Fitting a minibinder to a bacterial cupin

A protein surface made largely of loops, with acidic and basic side chains scattered among nonpolar ones, poses an awkward chemical problem. A binder has to cover the greasy parts while giving nearby polar groups partners as good as the water they lose. The site here, on a bacterial cupin type-2 domain-containing protein, was such a surface, and the binder was a helical protein of 93 residues.

The target sequence: MGYFWFLGKGTKKMTNDGAKETKTKGAYKAGDGSYFFDVESLTGLKAGPDYADTFGPVVEGELTQVGIMTIPAGESSDPHTHPNEQWIYQLKGRAKMVIDGQEREVVPGDLVYIPANTVHTAQILPGEDSHFFTCKDLRHGIAGTPVGEARK

The starting binder: DERTIRQLARFLSQEAEELREARRNGRGDEISPSELRSFRRMVRIFVRHLARYRRENRDDDDDDDELRRFDRLYFILHENGWGSEEDERWYRR

A model of the two together, with the target as the first chain:
């Protein structure tokens, strides 16, 4: 979104001198010397607060973004969509997921694919928090759009 | 689990400081109701995880540096009006 007229309105330039901004507030930017990340020391962000209890650190590269995310036991990610396609690798905990109407229990070691603009949900089973790795393309930031009423 | 509470504590410490700074500088009304509701939800989740952490680590409370940091965060959050009475009863049990 580097339209010239916006740059002339006294706002800071969208790019200058090699500075790089993230598309998601609170995400980290990889590249330019930053190649190795101690995830346990990173500060997380809330992904999709209008529909989800998902939080964790997010790192953006050039074409993709990744997150080491948590949804606490018993909490959820309500029905939502996003224009990014998404991969999830389940690290810990169990979730009941619905993707395009198909329901499955997702357990550690499972790989999940969510197509772009596809309605999906996750309900974390009680007893154990869900931890998962996720990767999305970087056409947009990490948050999606709830289907139906947003959370109050 | 311990990963969850550490992540919650790190996130909430940063957000709490940003909120306190905004209030001190007269920018408290720039915080949307939606952002504040989201923050309070995370506080409730943190308090429940802290209560669990305390029960599981009852021995050596005085020697647990992480517990001291979590308890300090709890009191900062409560002192600034971001806790709830329901969650306080959980914490004090």
């Amino acid at each position: 979104m580097g339209y010239f007229w916006f740059l002339g309105k006294g706002t800071k330039k969208m790019t200058n001198d090699g500075a790089k901004e993230t598309k998601t507030k609170g995400a980290y930017k990889a590249g330019d010397g930053s190649y190795f990340f101690d995830v346990e020391s990173l500060t997380g962000l809330k992904a999709g607060p209008d529909y989800a209890d998902t939080f964790g650190p997010v790192v953006e590269g050039e074409l993709t973004q990744v997150g080491i995310m948590t949804i606490p036991a018993g909490e959820s990610s309500d029905p939502h969509t996003h224009p990014n396609e998404q991969w999830i690798y389940q690290l810990k905990g169990r979730a009941k997921m619905v993707i395009d109407g198909q329901e499955r229990e997702v357990v550690p070691g499972d790989l999940v694919y969510i197509p772009a603009n596809t309605v999906h949900t996750a309900q974390i089973l009680p007893g154990e928090d869900s931890h998962f790795f996720t990767c999305k393309d970087l056409r947009h930031g990490i948050a999606g759009t709830p289907v139906g009423e947003a959370r109050k | 689990d311990e990963r969850t509470i550490r992540q919650l504590a790190r996130f909430l410490s940063q957000e709490a400081e940003e909120l306190r700074e905004a209030r001190r500088n007269g920018r408290g009304d720039e915080i949307s109701p939606s952002e504040l509701r989201s923050f309070r939800r995370m506080v409730r989740i943190f308090v429940r995880h802290l209560a669990r952490y305390r029960r599981e680590n009852r021995d050596d409370d005085d020697d647990d540096d992480e517990l001291r940091r979590f308890d300090r965060l709890y009191f900062i959050l409560h002192e600034n009006g971001w806790g709830s009475e329901e969650d306080e009863r959980w914490y004090r049990r």

All structures and outcomes were computed rather than measured, with each effect drawn from a comparison of predicted interfaces. Every trial made replacements in the incumbent, the best binder up to that point, and was judged against it.

Trial 1 assessed methionine in place of Gln7, and predicted binding was weaker than the incumbent's. In the binder's first helix, glutamine had rested against the target's Phe55 and hydrogen-bonded to its Thr70. Methionine kept the Phe55 contact but lost the bond, which probably explained the cost.

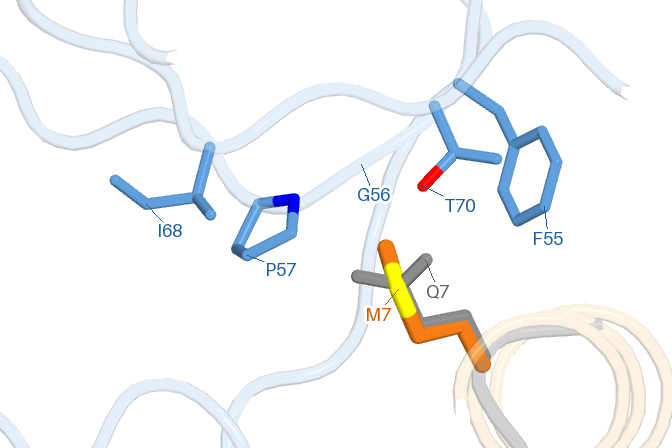
Methionine in place of Gln7 near the target's Phe55 and Thr70, with the old side chain gray, the new one orange and target residues blue. Each close-up shows one of several predicted models, with close polar atoms joined by dashes; the text counts only contacts that most of the models share.

With asparagine in place of Ala9 in trial 2, predicted affinity held steady. Neither side chain at this first-helix position made lasting contact with the target, and the incumbent stayed.

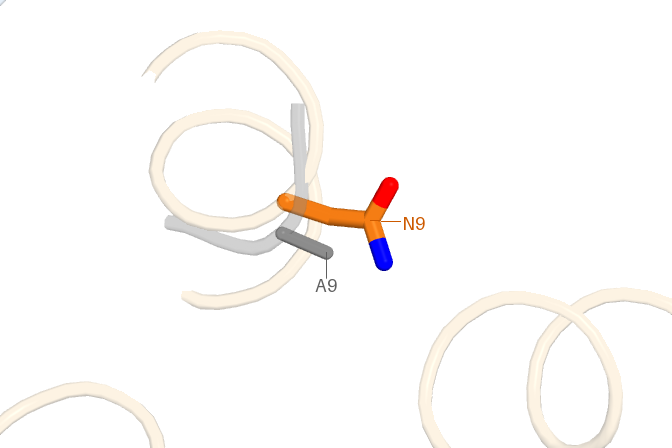
Asparagine in place of Ala9, with no target residue close enough to draw.

Carrying proline in place of Arg41, the trial 3 binder was expected to attach far less firmly, and no reliable pose emerged. From the second helix, arginine had formed salt bridges with the target's Asp53 and Glu75, despite the like charge of its Arg151 nearby. Proline removed the charge and tends to disrupt helices, and either could have mattered.

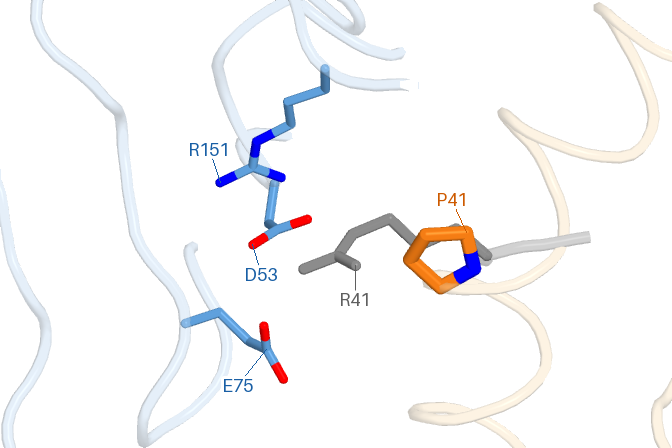
Proline in place of Arg41, laid onto the earlier pose beside the target's Asp53, Glu75 and Arg151.

Trial 4 assessed methionine in place of Gln7, lysine in place of Arg10 and phenylalanine in place of Met42, and predicted binding was stronger. Lysine added the target's Leu42 to arginine's contacts with Ser41 and Thr43. Phenylalanine, in the second helix, still lay against the target's Lys46 and Phe55 and also reached Asp53. Elsewhere, the binder's Phe11 met the target's Gly44, and its Glu15 gained a salt bridge to Lys46. Met7 again gave up the Thr70 bond, so its companions plausibly compensated, though neither was tested alone. This became the incumbent.

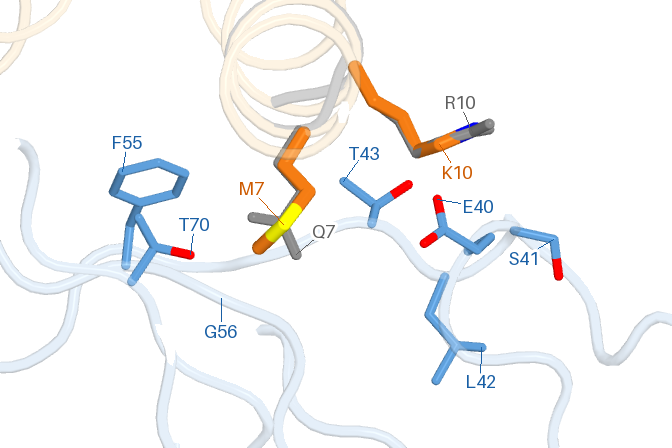
Lysine in place of Arg10 and methionine in place of Gln7, near the target's Ser41, Leu42, Thr43, Phe55 and Thr70.

For the trial 5 variant, with glycine in place of Asp61, computed affinity was about unchanged. This loop position had no steady target contact either way. The binder's Lys10 picked up hydrogen bonds to the backbone of the target's Glu40 and Ser41, without evident benefit, and the glycine was not kept.

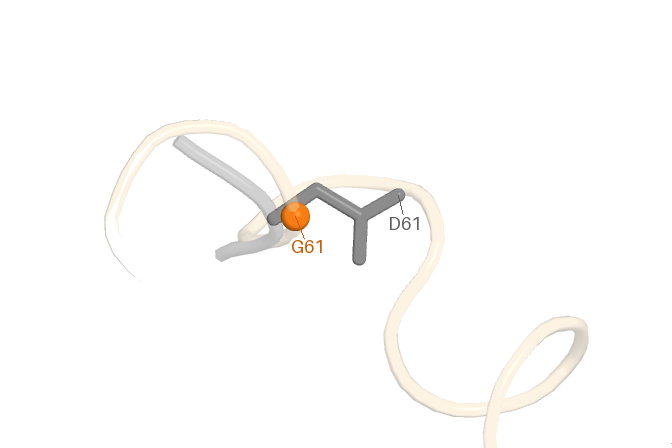
Glycine in place of Asp61, with no target residue within drawing range.

Carrying proline in place of Leu8, serine in place of Lys10 and glutamate in place of Phe39, the trial 6 binder was predicted to hold far less firmly, with no trustworthy pose. Leucine had leaned on the target's Phe55, lysine had covered Ser41 through Thr43, and phenylalanine had only grazed Lys46. A helix-breaking proline, a shortened side chain and a new charge were all possible causes.

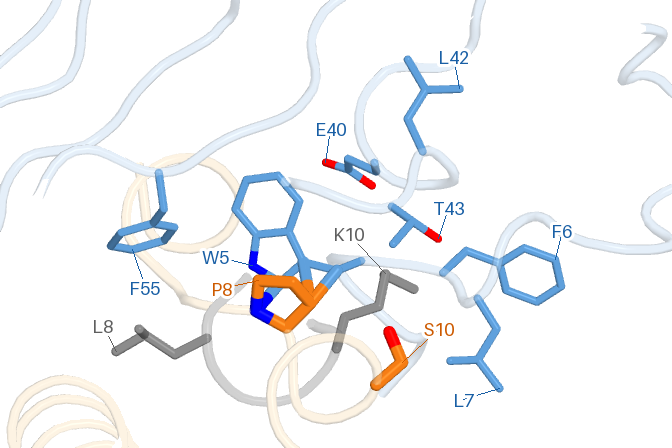
Serine in place of Lys10 and proline in place of Leu8, with target residues including Leu42, Thr43 and Phe55.

Trial 7 assessed glycine in place of Asp1 and leucine in place of Arg3, and modelled binding was weaker. At the binder's tip, aspartate had paired with the target's Lys92 and hydrogen-bonded to His131 and, through backbone, to Asp129. Glycine merely brushed Asp129. Leucine still touched the target's Glu40 but lost arginine's salt bridge there and its contact with His131. Both replacements thus let go of His131, which may have contributed.

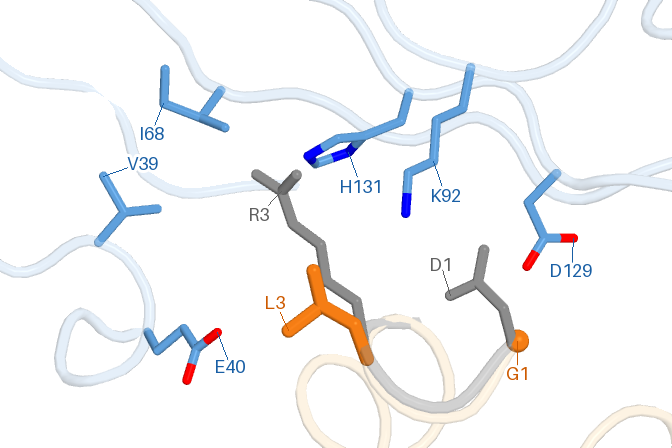
Glycine in place of Asp1 and leucine in place of Arg3, near the target's Glu40, Lys92, Asp129 and His131.

With tryptophan in place of Phe11 in trial 8, predicted affinity fell steeply, and the binder could not be placed with confidence. Phenylalanine had sat against the target's Gly44, Lys46 and Phe55. The larger double ring may have been too bulky for that space.

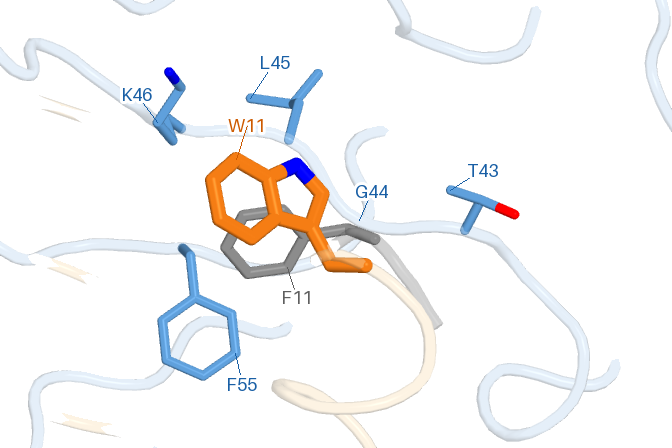
Tryptophan in place of Phe11, by the target's Gly44, Lys46 and Phe55.

Carrying asparagine in place of Arg6 and isoleucine in place of Arg37, the trial 9 binder was expected to attach much less firmly, again without a dependable pose. Arg6 had no steady partner at this stage, whereas Arg37 had lain against the target's Lys152 and hydrogen-bonded to its backbone. Isoleucine's side chain could not make that bond, but the paired change left the cause uncertain.

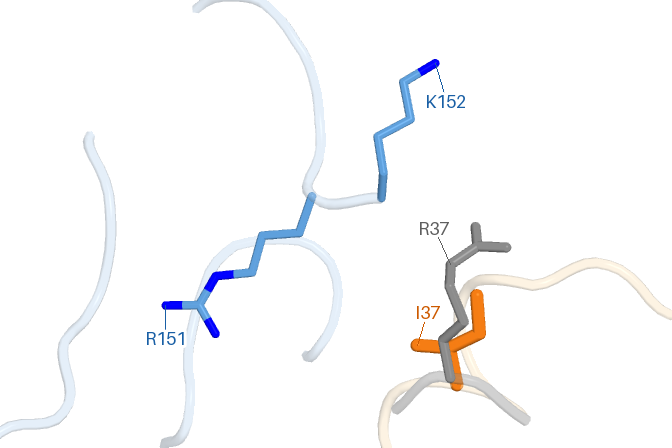
Isoleucine in place of Arg37, laid onto the earlier pose near the target's Arg151 and Lys152.

Trial 10 assessed leucine in place of Phe11, and predicted binding was stronger. Leucine kept the contacts with the target's Lys46 and Phe55 and gave up Gly44. Together with the tryptophan result, this suggested a cramped spot that suited a smaller nonpolar side chain. The variant became the incumbent.

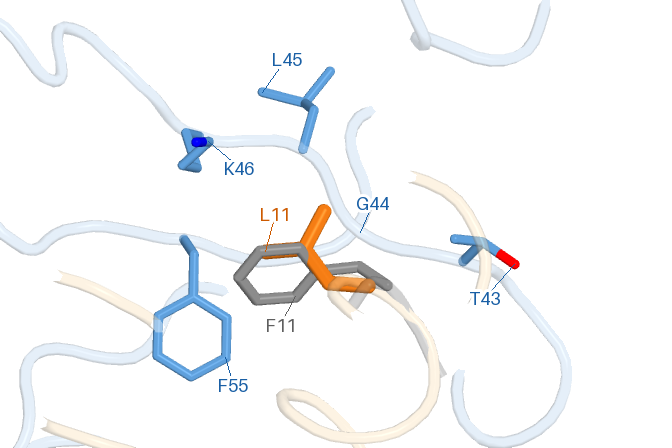
Leucine in place of Phe11, by the target's Gly44, Lys46 and Phe55.

For the trial 11 variant, with aspartate in place of Glu2 and tyrosine in place of Arg3, computed affinity improved. Position 2 made no steady contact before or after. Tyrosine gave up the salt bridge to the target's Glu40 but lay against both Glu40 and His131, where leucine had reached only Glu40. Coverage therefore seemed more useful than charge here, though tyrosine was never tested alone. The binder's Lys10 also bonded to the backbone of the target's Leu42, while its Met7 left Phe55. Both replacements were carried forward.

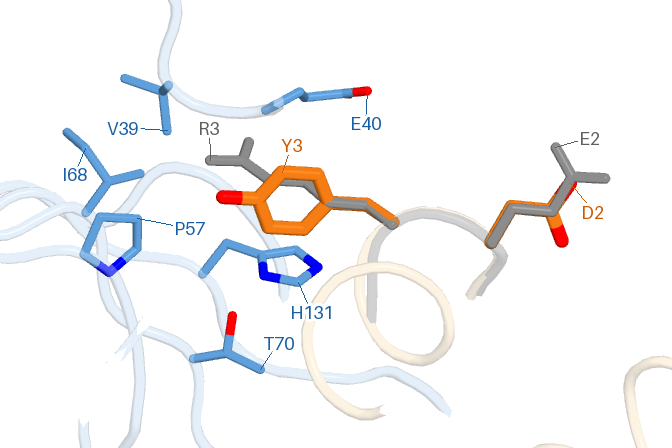
Tyrosine in place of Arg3 and aspartate in place of Glu2, near the target's Glu40 and His131.

Carrying arginine in place of Glu17 and isoleucine in place of Phe42, the trial 12 binder was predicted to attach less firmly. Position 17 stayed clear of the target. Isoleucine retained the target's Lys46 and Phe55 but lost Asp53, hinting that the ring's reach was useful. Other contacts shifted too: the binder's Thr4 and Met7 met Phe55, while its Arg6 lost a salt bridge it had by then formed with the target's Glu40.

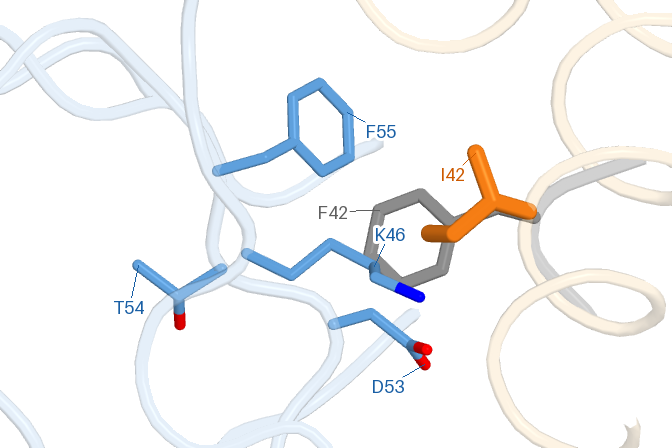
Isoleucine in place of Phe42, near the target's Lys46, Asp53 and Phe55.

Trial 13 assessed leucine in place of Arg41 and asparagine in place of Ile76, and modelled binding was far weaker, with no credible pose. Leucine suits helices but could not pair with the target's Asp53 and Glu75. Echoing the proline result, this pointed to the lost salt bridges, although Ile76, away from the target in the third helix, might have supported the fold.

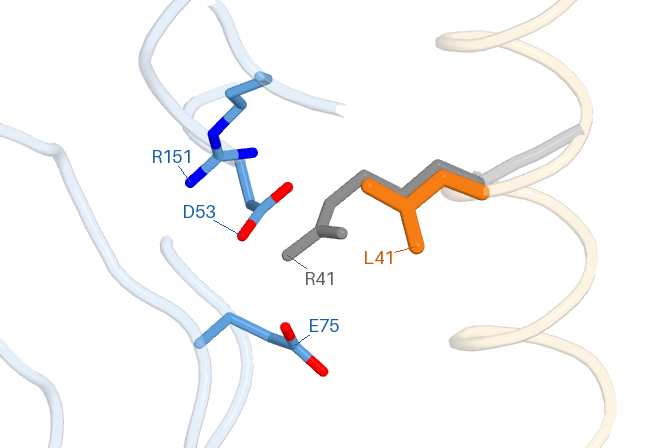
Leucine in place of Arg41, laid onto the earlier pose beside the target's Asp53, Glu75 and Arg151.

With asparagine in place of Arg6 and methionine in place of Glu17 in trial 14, predicted affinity declined. Short, neutral asparagine scarcely reached the target's Glu40, and the binder's His49 stopped nestling against the target's Asp129. Position 17 again had no steady contact, leaving arginine's lost salt bridge as the likelier cause.

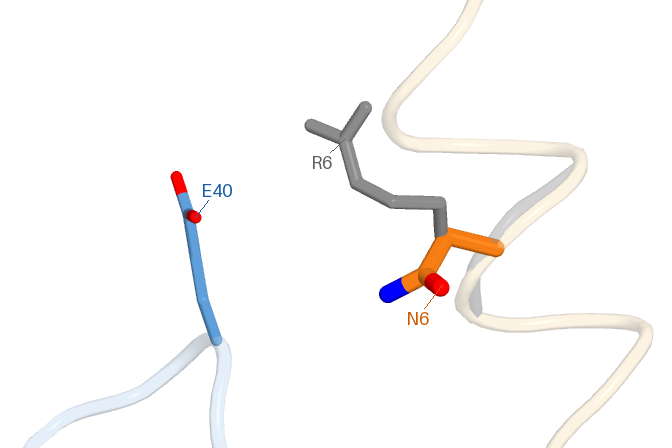
Asparagine in place of Arg6, near the target's Glu40.

Carrying lysine in place of Leu19, arginine in place of Asp62 and glutamate in place of Asp65, the trial 15 binder was expected to hold far less firmly, and its pose was unreliable. None of the original residues had steadily touched the target, so contacts did not explain the result.

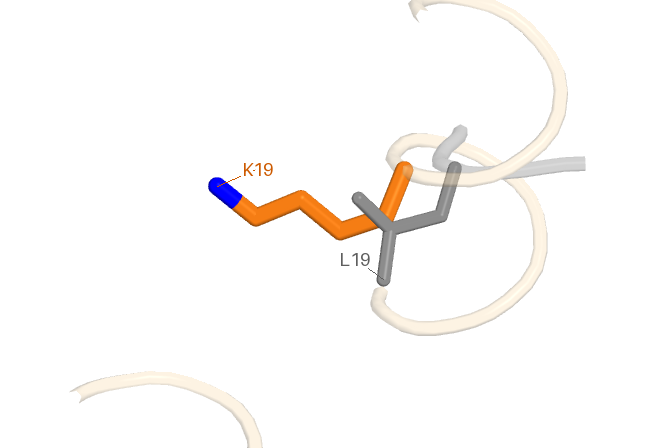
Lysine in place of Leu19, laid onto the earlier pose, with no target residue near enough to draw.

Trial 16 assessed glutamate in place of Arg52, and predicted binding was on par with the incumbent's. This second-helix position had no lasting target partner with either charge, and the incumbent stayed.

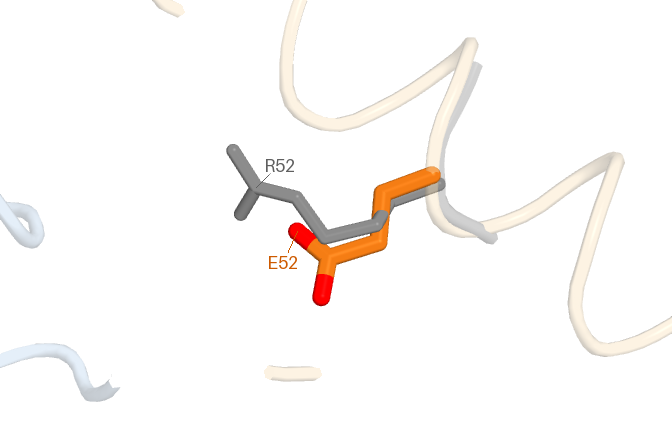
Glutamate in place of Arg52, with no target residue within drawing range.

With leucine in place of Ala22, valine in place of Gly83 and asparagine in place of Arg92 in trial 17, computed affinity held steady. These positions, in the first helix, a loop and the fourth helix, all stayed off the interface, and none of the replacements was kept.

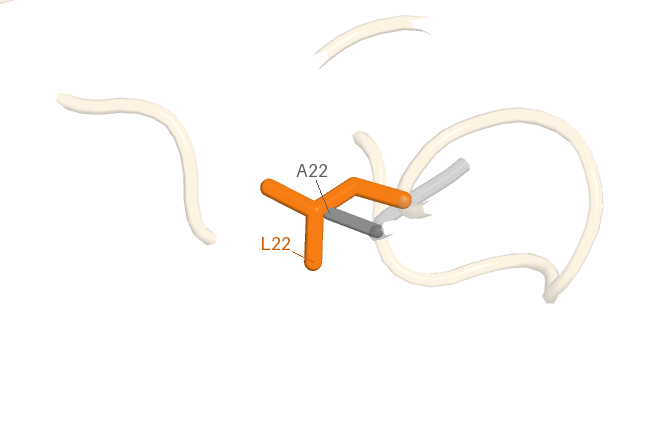
Leucine in place of Ala22, with no target residue close enough to draw.

Carrying only lysine in place of Leu19, the trial 18 binder was predicted to attach far less firmly, without a convincing pose. This replacement alone was therefore enough to reproduce the setback of trial 15. Since the leucine made no steady target contact, it may have helped hold the binder's helices together, a job ill suited to a charged side chain.

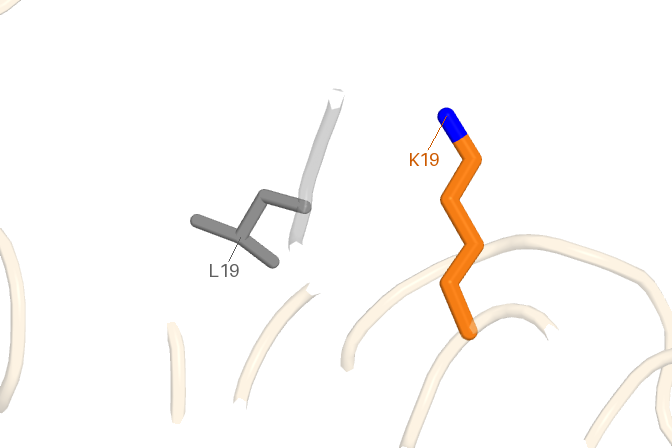
Lysine alone in place of Leu19, laid onto the earlier pose, with no target residue near enough to draw.

The best design overall came from trial 11 and differed from the start by Asp2, Tyr3, Met7, Lys10, Leu11 and Phe42. Its predicted binding was far better than the starting binder's, and its interface was modelled with confidence.

The final binder: DDYTIRMLAKLLSQEAEELREARRNGRGDEISPSELRSFRRFVRIFVRHLARYRRENRDDDDDDDELRRFDRLYFILHENGWGSEEDERWYRR

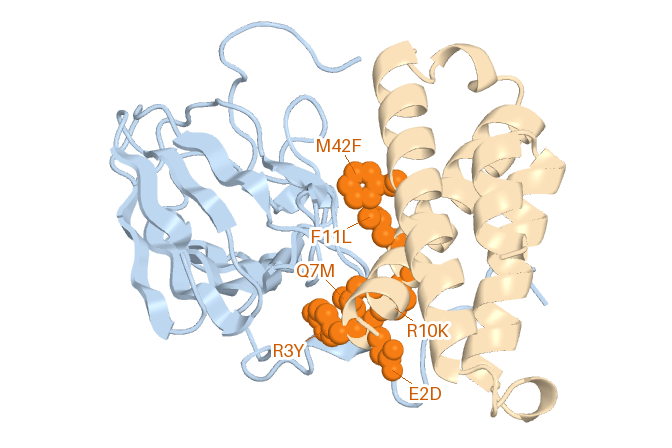
The final complex, with the target pale blue, the binder pale orange and side chains that differ from the start as orange spheres.

The predictions favored a nonpolar center, with the binder's Leu8, Leu11 and Phe42 around the target's Phe55, Met7 on its Pro57 and Ile45 by its Pro72. Position 11 did best with a modest hydrophobic side chain, and the better designs had aromatic rings at positions 3 and 42. Around that center, the favored binder offered long positive side chains: Arg41 to the target's Asp53 and Glu75, Arg6 to Glu40, Lys10 to the nearby backbone and Arg37 alongside Lys152. The binder's Glu15 and Ser38 engaged the target's Lys46, while its Asp1, Thr4 and His49 hydrogen-bonded around Asp129 and His131.

The predictions argued against proline in the contacting helices, extra bulk at position 11, uncharged replacements for the interface arginines at 6, 37 and 41, and lysine at position 19, even though that position lay off the interface.